# Reshaping a nanobody against an archaeal HIT family protein

The target is a HIT family protein, or possibly one domain of it, from a Candidatus Aenigmatarchaeota archaeon. All structures and binding effects here are inferred by computation, not measured.

Target sequence: MKKCPFCNKNNMKSHEILHEDDNHLVFFSKEPVTVGHTLVIPKKHIKSMLALTDKETDKLFELVKKTARIIHKTLKPNGLDIGTNYGRIAGQSIDHLHVHVIPRYKGDFTFLQIVGKNLSPYAKVLKGDEIKLVDKLRAAFA

Starting nanobody: DVQLVESGGGLVQPGGSLRLSCAASESISNILLMAWYRQGPGEQRELVAVISIFGTTNYADSVKGRFTISRDNAKNMVYLLMSNLRPEDTAVYYCNRIIGEPWGQGTQVTVSS

The predicted pose of the binder on its target:
């Protein structure tokens, strides 16, 4: 088994985890591209949704939709990107299925728009906002 | 496109203070990040300060502790309060979204004894 950062909650800081059920975890991305960039994962280690049963897919995407609604209501972004990548050519860097919920705001940027820029100042700001928002988002999952 | 107009620059002695203003032509309330940049003579434009939609800030090491960025979404304004100014702070200062064009004309800050 590869050392997977998503298989063990100890790889996540306590303020990053928003919600957990029996089979899933919801948490802030370690490398957010916007404030509220959230991941929804099955706890079991699988690479992509192609390996899920239909029932597992249904349950995962029920939680994805719930997560998106909570983020939309709580953070009031201008839009949302929801999606998952399979394979390195498609941008998957971690071999554990994760579904992105990315709130979008005016003046935000995609990965390609920030190539060549020093990301450290932006990452600190986005991570700082997560600390301010975590309790409000956790409450909305209850 | 949001139009941004910088003002508040001027000539000031070392140790002095200035408050720069950035007026936006439309609402900034949903703009994720607003920033101040500066460009000294013969230099590339550099990020000075950034503020998020939720108020979290970060600063270049060279200005940390001396400059304060703020935003007033109700007035569509972004500010940079500069204190304890040094000759090295001499530059044209620009306000922008992090990845955004066009740039405004900027406002000149000159710190000289």
């Amino acid at each position: 088994m590869k050392k997977c950062p998503f298989c063990n909650k100890n790889n996540m800081k306590s303020h990053e985890i928003l919600h957990e059920d029996d089979n899933h975890l919801v948490f802030f991305s370690k490398e957010p591209v916007t404030v509220g960039h959230t991941l929804v994962i099955p706890k079991k280690h699988i690479k992509s949704m192609l390996a899920l049963t239909d029932k597992e897919t249904d349950k995962l995407f029920e939680l994805v939709k719930k997560t998106a609604r909570i983020i939309h209501k709580t953070l009031k972004p201008n839009g949302l990107d929801i999606g998952t990548n399979y394979g390195r050519i498609a941008g998957q860097s971690i071999d554990h299925l994760h579904v992105h919920v990315i709130p979008r705001y005016k003046g935000d940027f995609t990965f390609l728009q920030i190539v060549g820029k020093n990301l450290s100042p932006y990452a600190k700001v986005l991570k700082g906002d997560e600390i301010k928002l975590v309790d409000k988002l956790r409450a909305a999952f209850a | 496109d949001v139009q941004l107009v910088e003002s508040g620059g001027g000539l000031v002695q070392p140790g002095g203070s200035l408050r720069l203003s950035c007026a936006a032509s439309e609402s900034i309330s949903n703009i994720l990040l607003m920033a101040w940049y500066r460009q000294g003579p013969g230099e590339q434009r550099e990020l000075v300060a950034v503020i998020s939609i939720f108020g979290t800030t970060n600063y270049a090491d060279s200005v940390k502790g001396r400059f304060t960025i703020s935003r007033d979404n109700a007035k569509n304004m972004v500010y940079l309060l500069m204190s304890n100014l040094r000759p090295e702070d001499t530059a044209v200062y620009y306000c922008n979204r992090i990845i955004g064009e066009p740039w405004g004309q900027g406002t000149q800050v000159t710190v000289s004894s």

Numbering runs sequentially along each chain and follows no antibody scheme. The nanobody's CDR1 lies against target loops, with N30 at target N78 and L32 among target T34, V35, Y105 and D108. CDR2 meets the helical surface around target V125 and D129, while CDR3 rests on target F109 and Y122.

Each round mutates the current lead, initially this starting design.

## Round 1

Which binds more strongly, F54->W/T56->D/I98->F or the current lead?

Result: The lead is predicted to bind more strongly. In it, F54 nestles against target V35, L75 and L133, T56 hydrogen bonds to target D129 and K132, and I98 touches target F109 and Y122. The variant cannot be placed reliably. Tryptophan may crowd its site, or aspartate may repel target D129, but these effects are not separated.

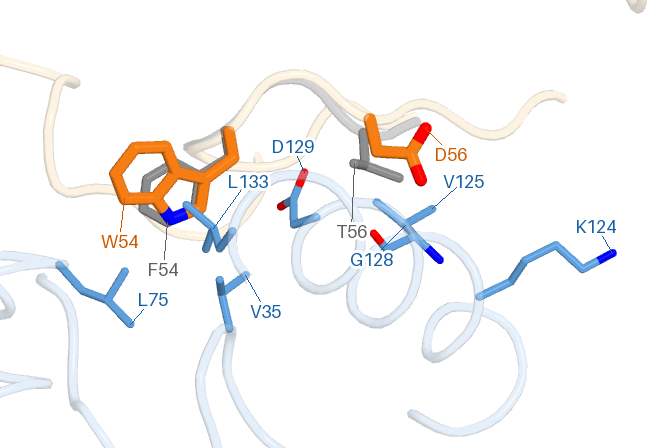
F54->W and T56->D near target V35, L75 and D129, with old side chains gray, new ones orange and target residues blue. In every panel, a dashed line is a polar contact in that particular model; the text follows the consensus of the predictions, so the two can differ.

## Round 2

Does L32->R favor or disfavor binding?

Result: It disfavors predicted binding. The binder's L32 sits in a partly hydrophobic patch and shares a backbone hydrogen bond with target K106. Arginine yields no dependable model of the complex, perhaps because a long, charged side chain fits poorly there.

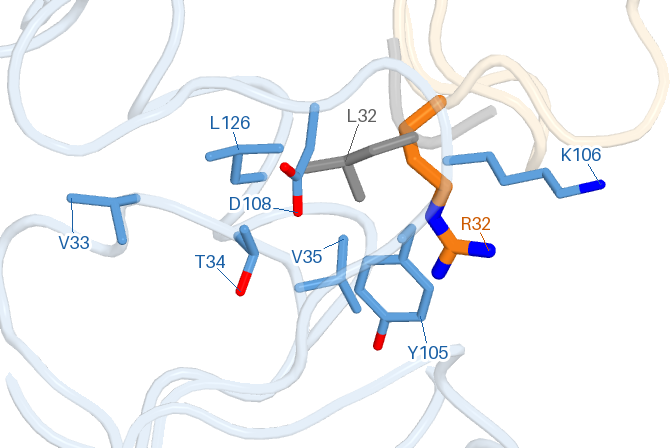
L32->R beside target T34, V35, Y105 and D108.

## Round 3

Is binding lost, kept or gained with I99->G?

Result: Predicted binding is kept, and the lead stays. Isoleucine touches target F109, I114 and K117, whereas glycine holds no lasting contact. This CDR3 side chain apparently contributes little.

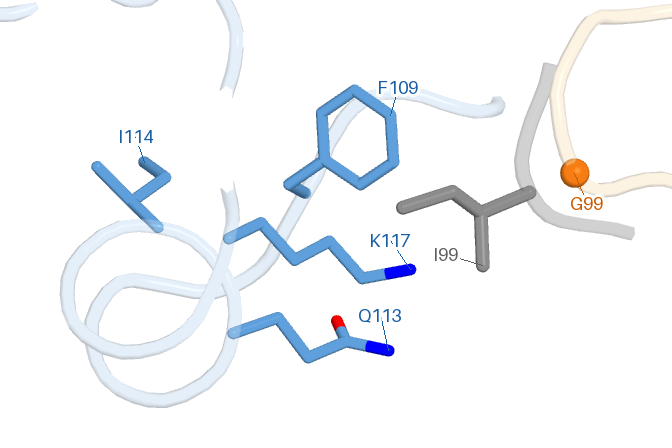
I99->G near target F109, I114 and K117.

## Round 4

How does binding shift, if at all, with L32->T?

Result: The prediction shifts downward, and the binder's placement becomes uncertain. Threonine is shorter and more polar than leucine, so it may cover target V35 and Y105 poorly. Charge alone cannot explain this position's sensitivity.

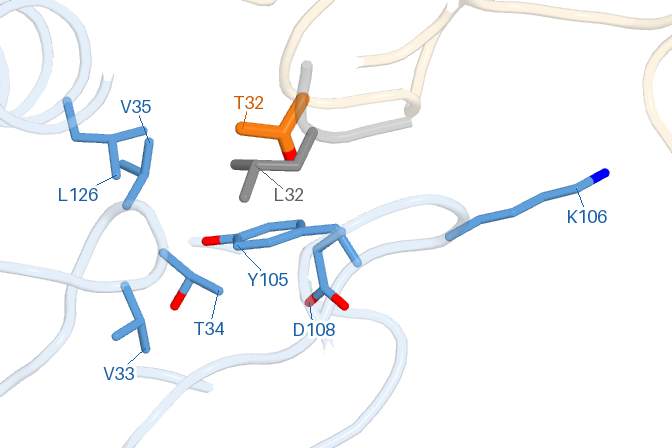
L32->T beside target V35, Y105 and K106.

## Round 5

How does L32->K/L33->R/T57->A rank against the current lead?

Result: The lead is predicted to bind far more strongly. The variant, which has no reliable placement, puts positive charges at the well-packed L32 and at L33, which grazes target Y122 and V125. T57 only brushes target V125. The earlier rounds make lysine 32 a suspect, though it is not isolated.

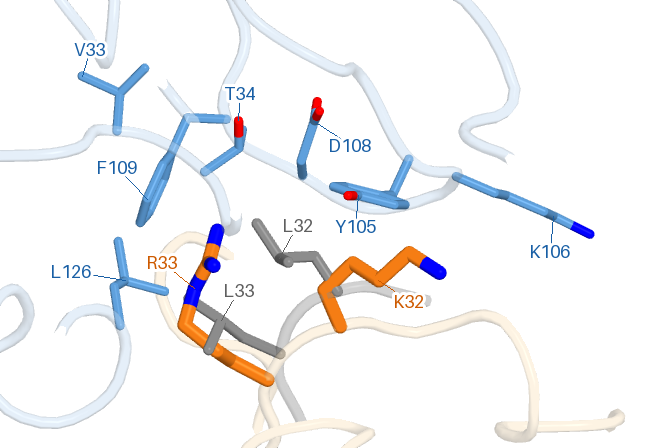
L32->K and L33->R near target Y105, D108 and F109.

## Round 6

Is N58->D favorable or unfavorable for binding?

Result: It is predicted to be neither, so the lead stands. Asparagine rests against target K124, and aspartate keeps that contact while adding a salt bridge. The cost of shedding water may offset the attraction.

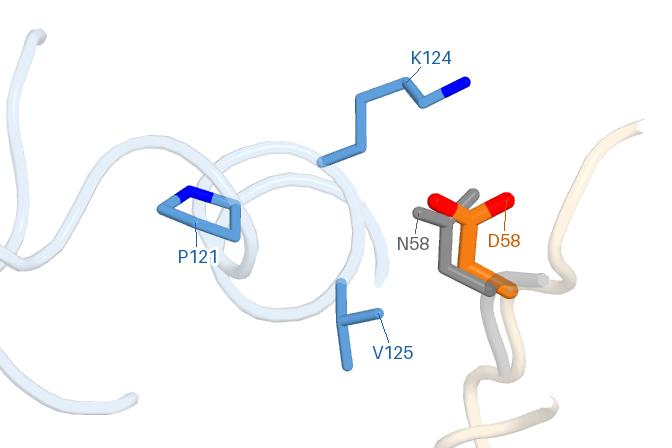
N58->D beside target K124.

## Round 7

Does I31->Y lose, preserve or gain binding?

Result: It gains predicted binding and becomes the current lead. Both residues lie against target K106, but a flat ring may suit the lysine's hydrocarbon stem better. Elsewhere, the binder's N30 adds a hydrogen bond to the backbone of target K76, and the F54 backbone adds one to target D129.

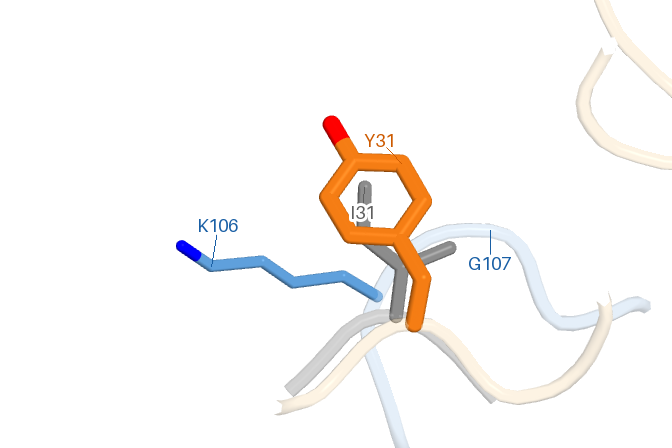
I31->Y beside target K106 and G107.

## Round 8

Which way, if any, does F54->N move binding?

Result: Predicted binding moves down. Asparagine hydrogen bonds to target D129 but gives up the ring's contacts with target V35, L75 and L133. Some hydrogen bonds from the binder's N30 and T56 also disappear. A polar contact seems a poor substitute for filling this hydrophobic site.

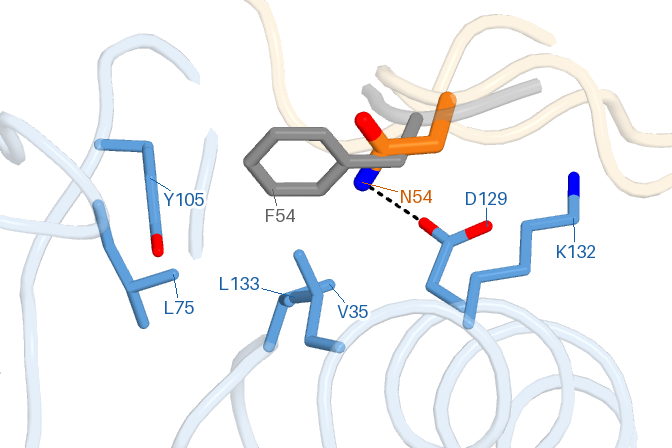
F54->N near target V35, L75, D129 and L133.

## Round 9

Which is the stronger binder, S27->Q/Y31->W/I99->M or the current lead?

Result: The lead is computed to be stronger. Glutamine loses serine's faint contact with target K106, while tryptophan stays against that lysine. Methionine keeps target F109 and reaches K117. Hydrogen bonds drop away between N30 and target N78, and between the CDR2 backbone and target D129. No single mutation can be blamed.

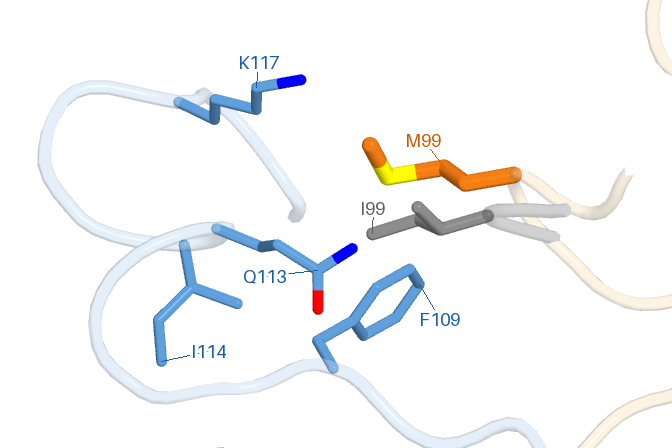
I99->M near target F109 and K117.

## Round 10

Does S27->L help or hinder binding?

Result: It hinders predicted binding. Serine only skims target K106, and leucine finds no stable partner. The binder's E26 gains a salt bridge to target K106, but N30 loses its hold on target K76 and N78. The effect is probably indirect, through the shape of CDR1.

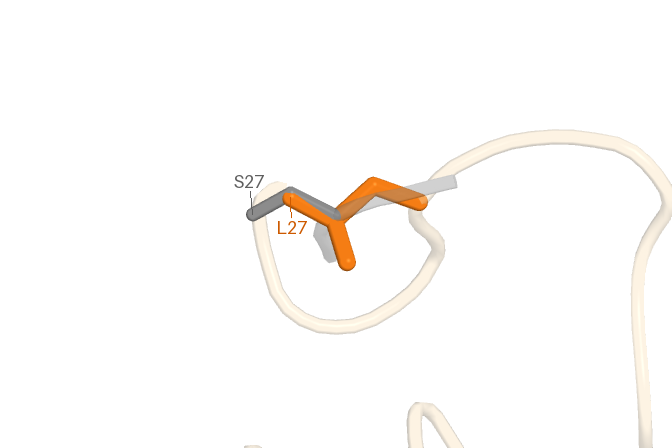
S27->L, with no target residue close enough to be drawn.

## Round 11

Is binding lost, kept or gained with Y31->I/L32->Y/I99->G?

Result: Predicted binding declines. Isoleucine 31 hardly reaches target K106, and glycine 99 leaves target F109. Tyrosine 32 hydrogen bonds to target D129 but loses leucine's contacts with target T34, D108 and L126. The backbone bonds from binder positions 30 and 32 to target K106 also vanish. Since I99->G was neutral earlier, the CDR1 mutations are the likelier cause.

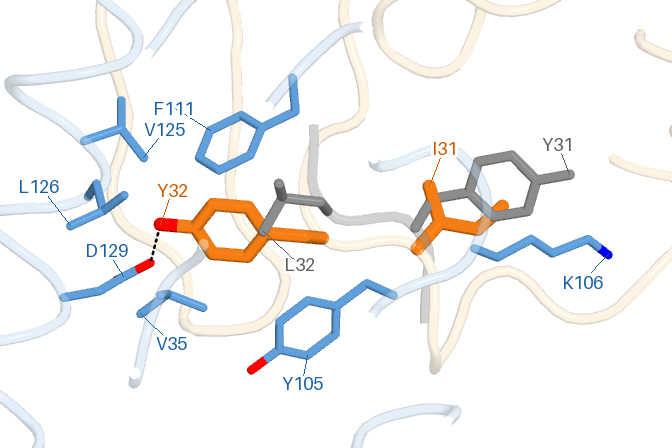
L32->Y and Y31->I near target Y105, K106 and D129.

## Round 12

How does binding shift, if at all, with I98->F?

Result: The prediction does not shift, and the lead is retained. Phenylalanine touches target F109 and Y122 just as isoleucine does. The binder's L47 and I99 gain contacts, while L32 loses target T34 and V35. This tolerance suggests that the CDR2 mutations caused the decline in round 1.

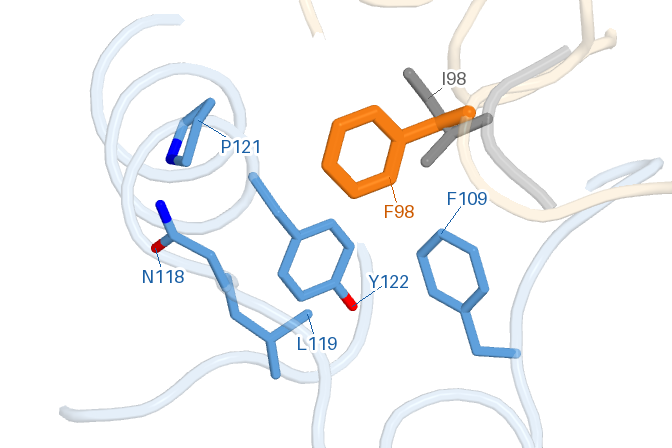
I98->F beside target F109 and Y122.

## Round 13

How does L32->Y/T56->M/I98->L compare with the current lead?

Result: The lead is expected to bind more strongly. Tyrosine 32 hydrogen bonds to target D129 and the L126 backbone but leaves target T34 and D108. Methionine 56 stays in contact yet loses threonine's hydrogen bonds to target D129 and K132. Leucine 98 loses target Y122. Disrupting the CDR2 hydrogen bonds is one plausible cost among several.

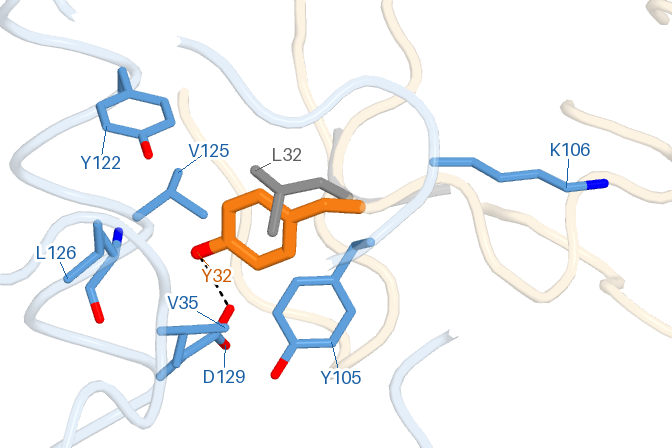
L32->Y near target V35, Y105, L126 and D129.

## Round 14

Does S52->A favor or disfavor binding?

Result: It favors predicted binding and becomes the current lead. Alanine keeps serine's contact with target V125 but cannot make its hydrogen bond to target D129. Instead, the backbones of the binder's I53 and G55 bond to that aspartate, and V50 meets target V125. Removing the hydroxyl may let the loop settle more closely around D129.

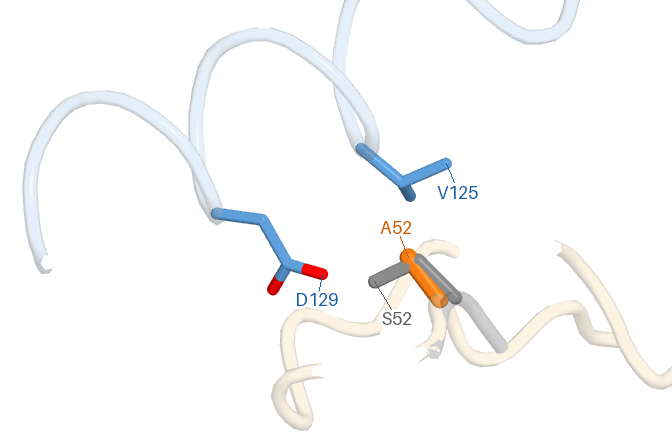
S52->A beside target V125 and D129.

## Round 15

Does A52->H lose, preserve or gain binding?

Result: Predicted binding falls sharply. Alanine fits against target V125, whereas histidine leaves no trustworthy bound arrangement. There is probably too little room for a ring between CDR2 and the target helix.

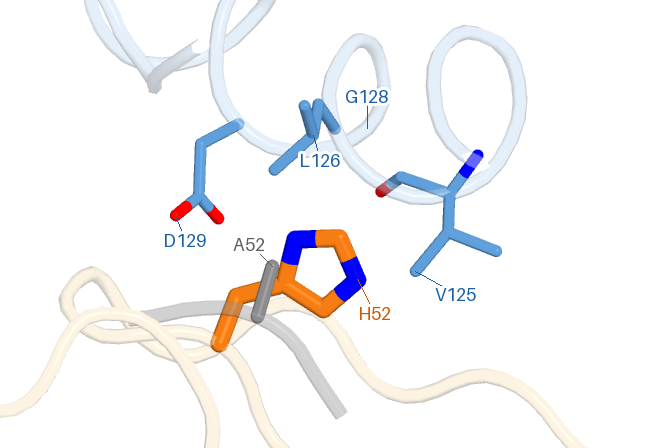
A52->H near target V125, L126 and D129.

## Round 16

Which way, if any, does R97->N/I98->P/I99->N move binding?

Result: Predicted binding moves up, making this the current lead. Position 97 still only grazes target G107, and proline 98 keeps the contact with target Y122. Asparagine 99 stays against target F109 and adds a hydrogen bond to the target D108 backbone, while Y31 gains contact with target G107. The new bond or a stiffer loop could help, but credit belongs to the set.

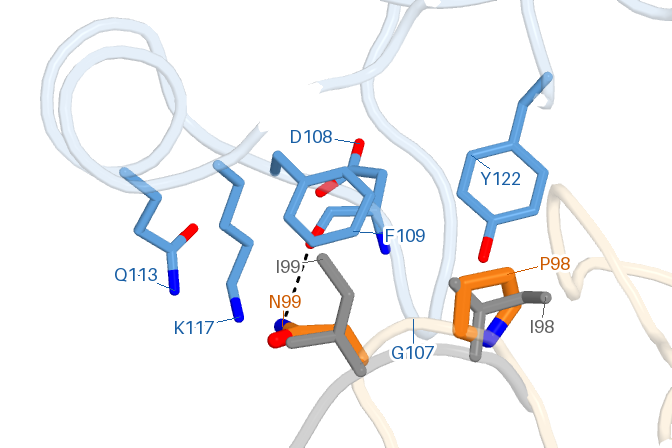
I99->N and I98->P near target D108, F109 and Y122.

## Round 17

Which binds more strongly, L32->F or the current lead?

Result: The lead is predicted to be far stronger. Phenylalanine keeps most of leucine's contacts, including the backbone bond to target K106, and trades target V35 for V33 and F109. That exchange does not explain so large a drop. The site may need leucine's shape as well as its hydrophobicity.

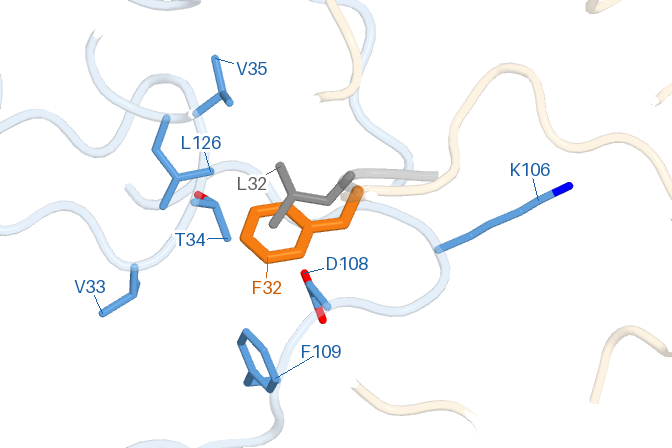
L32->F among target V33, V35, F109 and L126.

## Round 18

Does N30->V/Y31->W/L32->V help or hinder binding?

Result: It greatly hinders predicted binding. Valine 30 loses asparagine's hydrogen bonds to target K76, N78 and K106. Tryptophan 31 keeps target K106 but loses G107, and valine 32 no longer reaches target T34, V35 or L126. New bonds from the binder's E26 to target K106 and from Y37 to target Y122 evidently do not compensate. The individual costs remain unresolved.

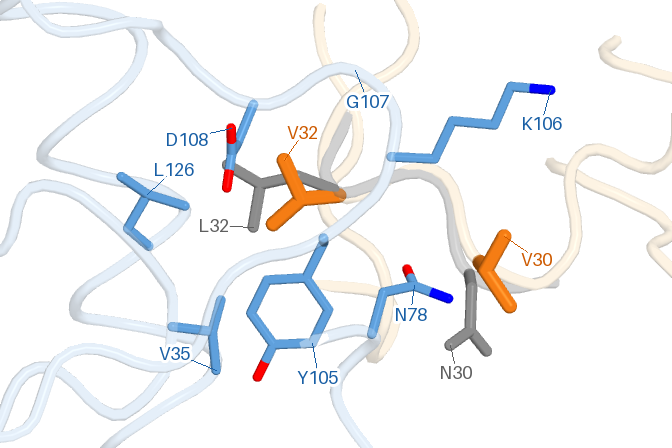
L32->V and N30->V near target V35, N78 and K106.

## The final design

The best design is the lead from round 16, carrying I31->Y/S52->A/R97->N/I98->P/I99->N. It is predicted to bind far better than the start, with moderate confidence in the modelled interface.

Final nanobody: DVQLVESGGGLVQPGGSLRLSCAASESISNYLLMAWYRQGPGEQRELVAVIAIFGTTNYADSVKGRFTISRDNAKNMVYLLMSNLRPEDTAVYYCNNPNGEPWGQGTQVTVSS

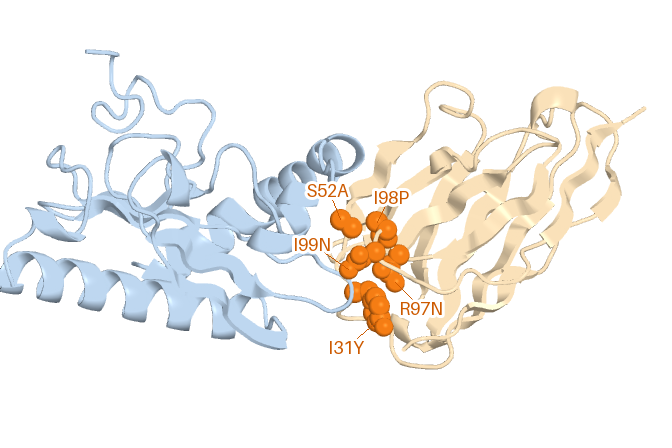
The whole final complex, with the target pale blue, the binder pale orange and side chains that differ from the start as orange spheres.

## What this target wants

In CDR1, the predictions favor leucine at binder position 32, against target T34, V35, Y105, D108 and L126. Every variant replacing it fares worse, whether the substitute is charged, smaller or aromatic. They also favor tyrosine at 31 along target K106, and support keeping N30 bonded to target K76 and N78. S27 is best left alone despite its minimal contact.

In CDR2, the predictions favor a tiny side chain at 52, with alanine preferred to serine and histidine strongly disfavored. Phenylalanine at 54 covers target V35, L75 and L133, which polar asparagine does not. T56 and the loop backbone hydrogen bond to target D129 and K132, though T56 is only ever changed alongside other residues.

CDR3 appears more tolerant, with N97, P98 and N99 favored as a group near target D108, F109 and Y122. A salt bridge to target K124 brings no predicted gain. Overall, the predictions favor close-fitting side chains that preserve the CDR1 and CDR2 hydrogen bonds, and disfavor bulk or charge forced into their snug sites.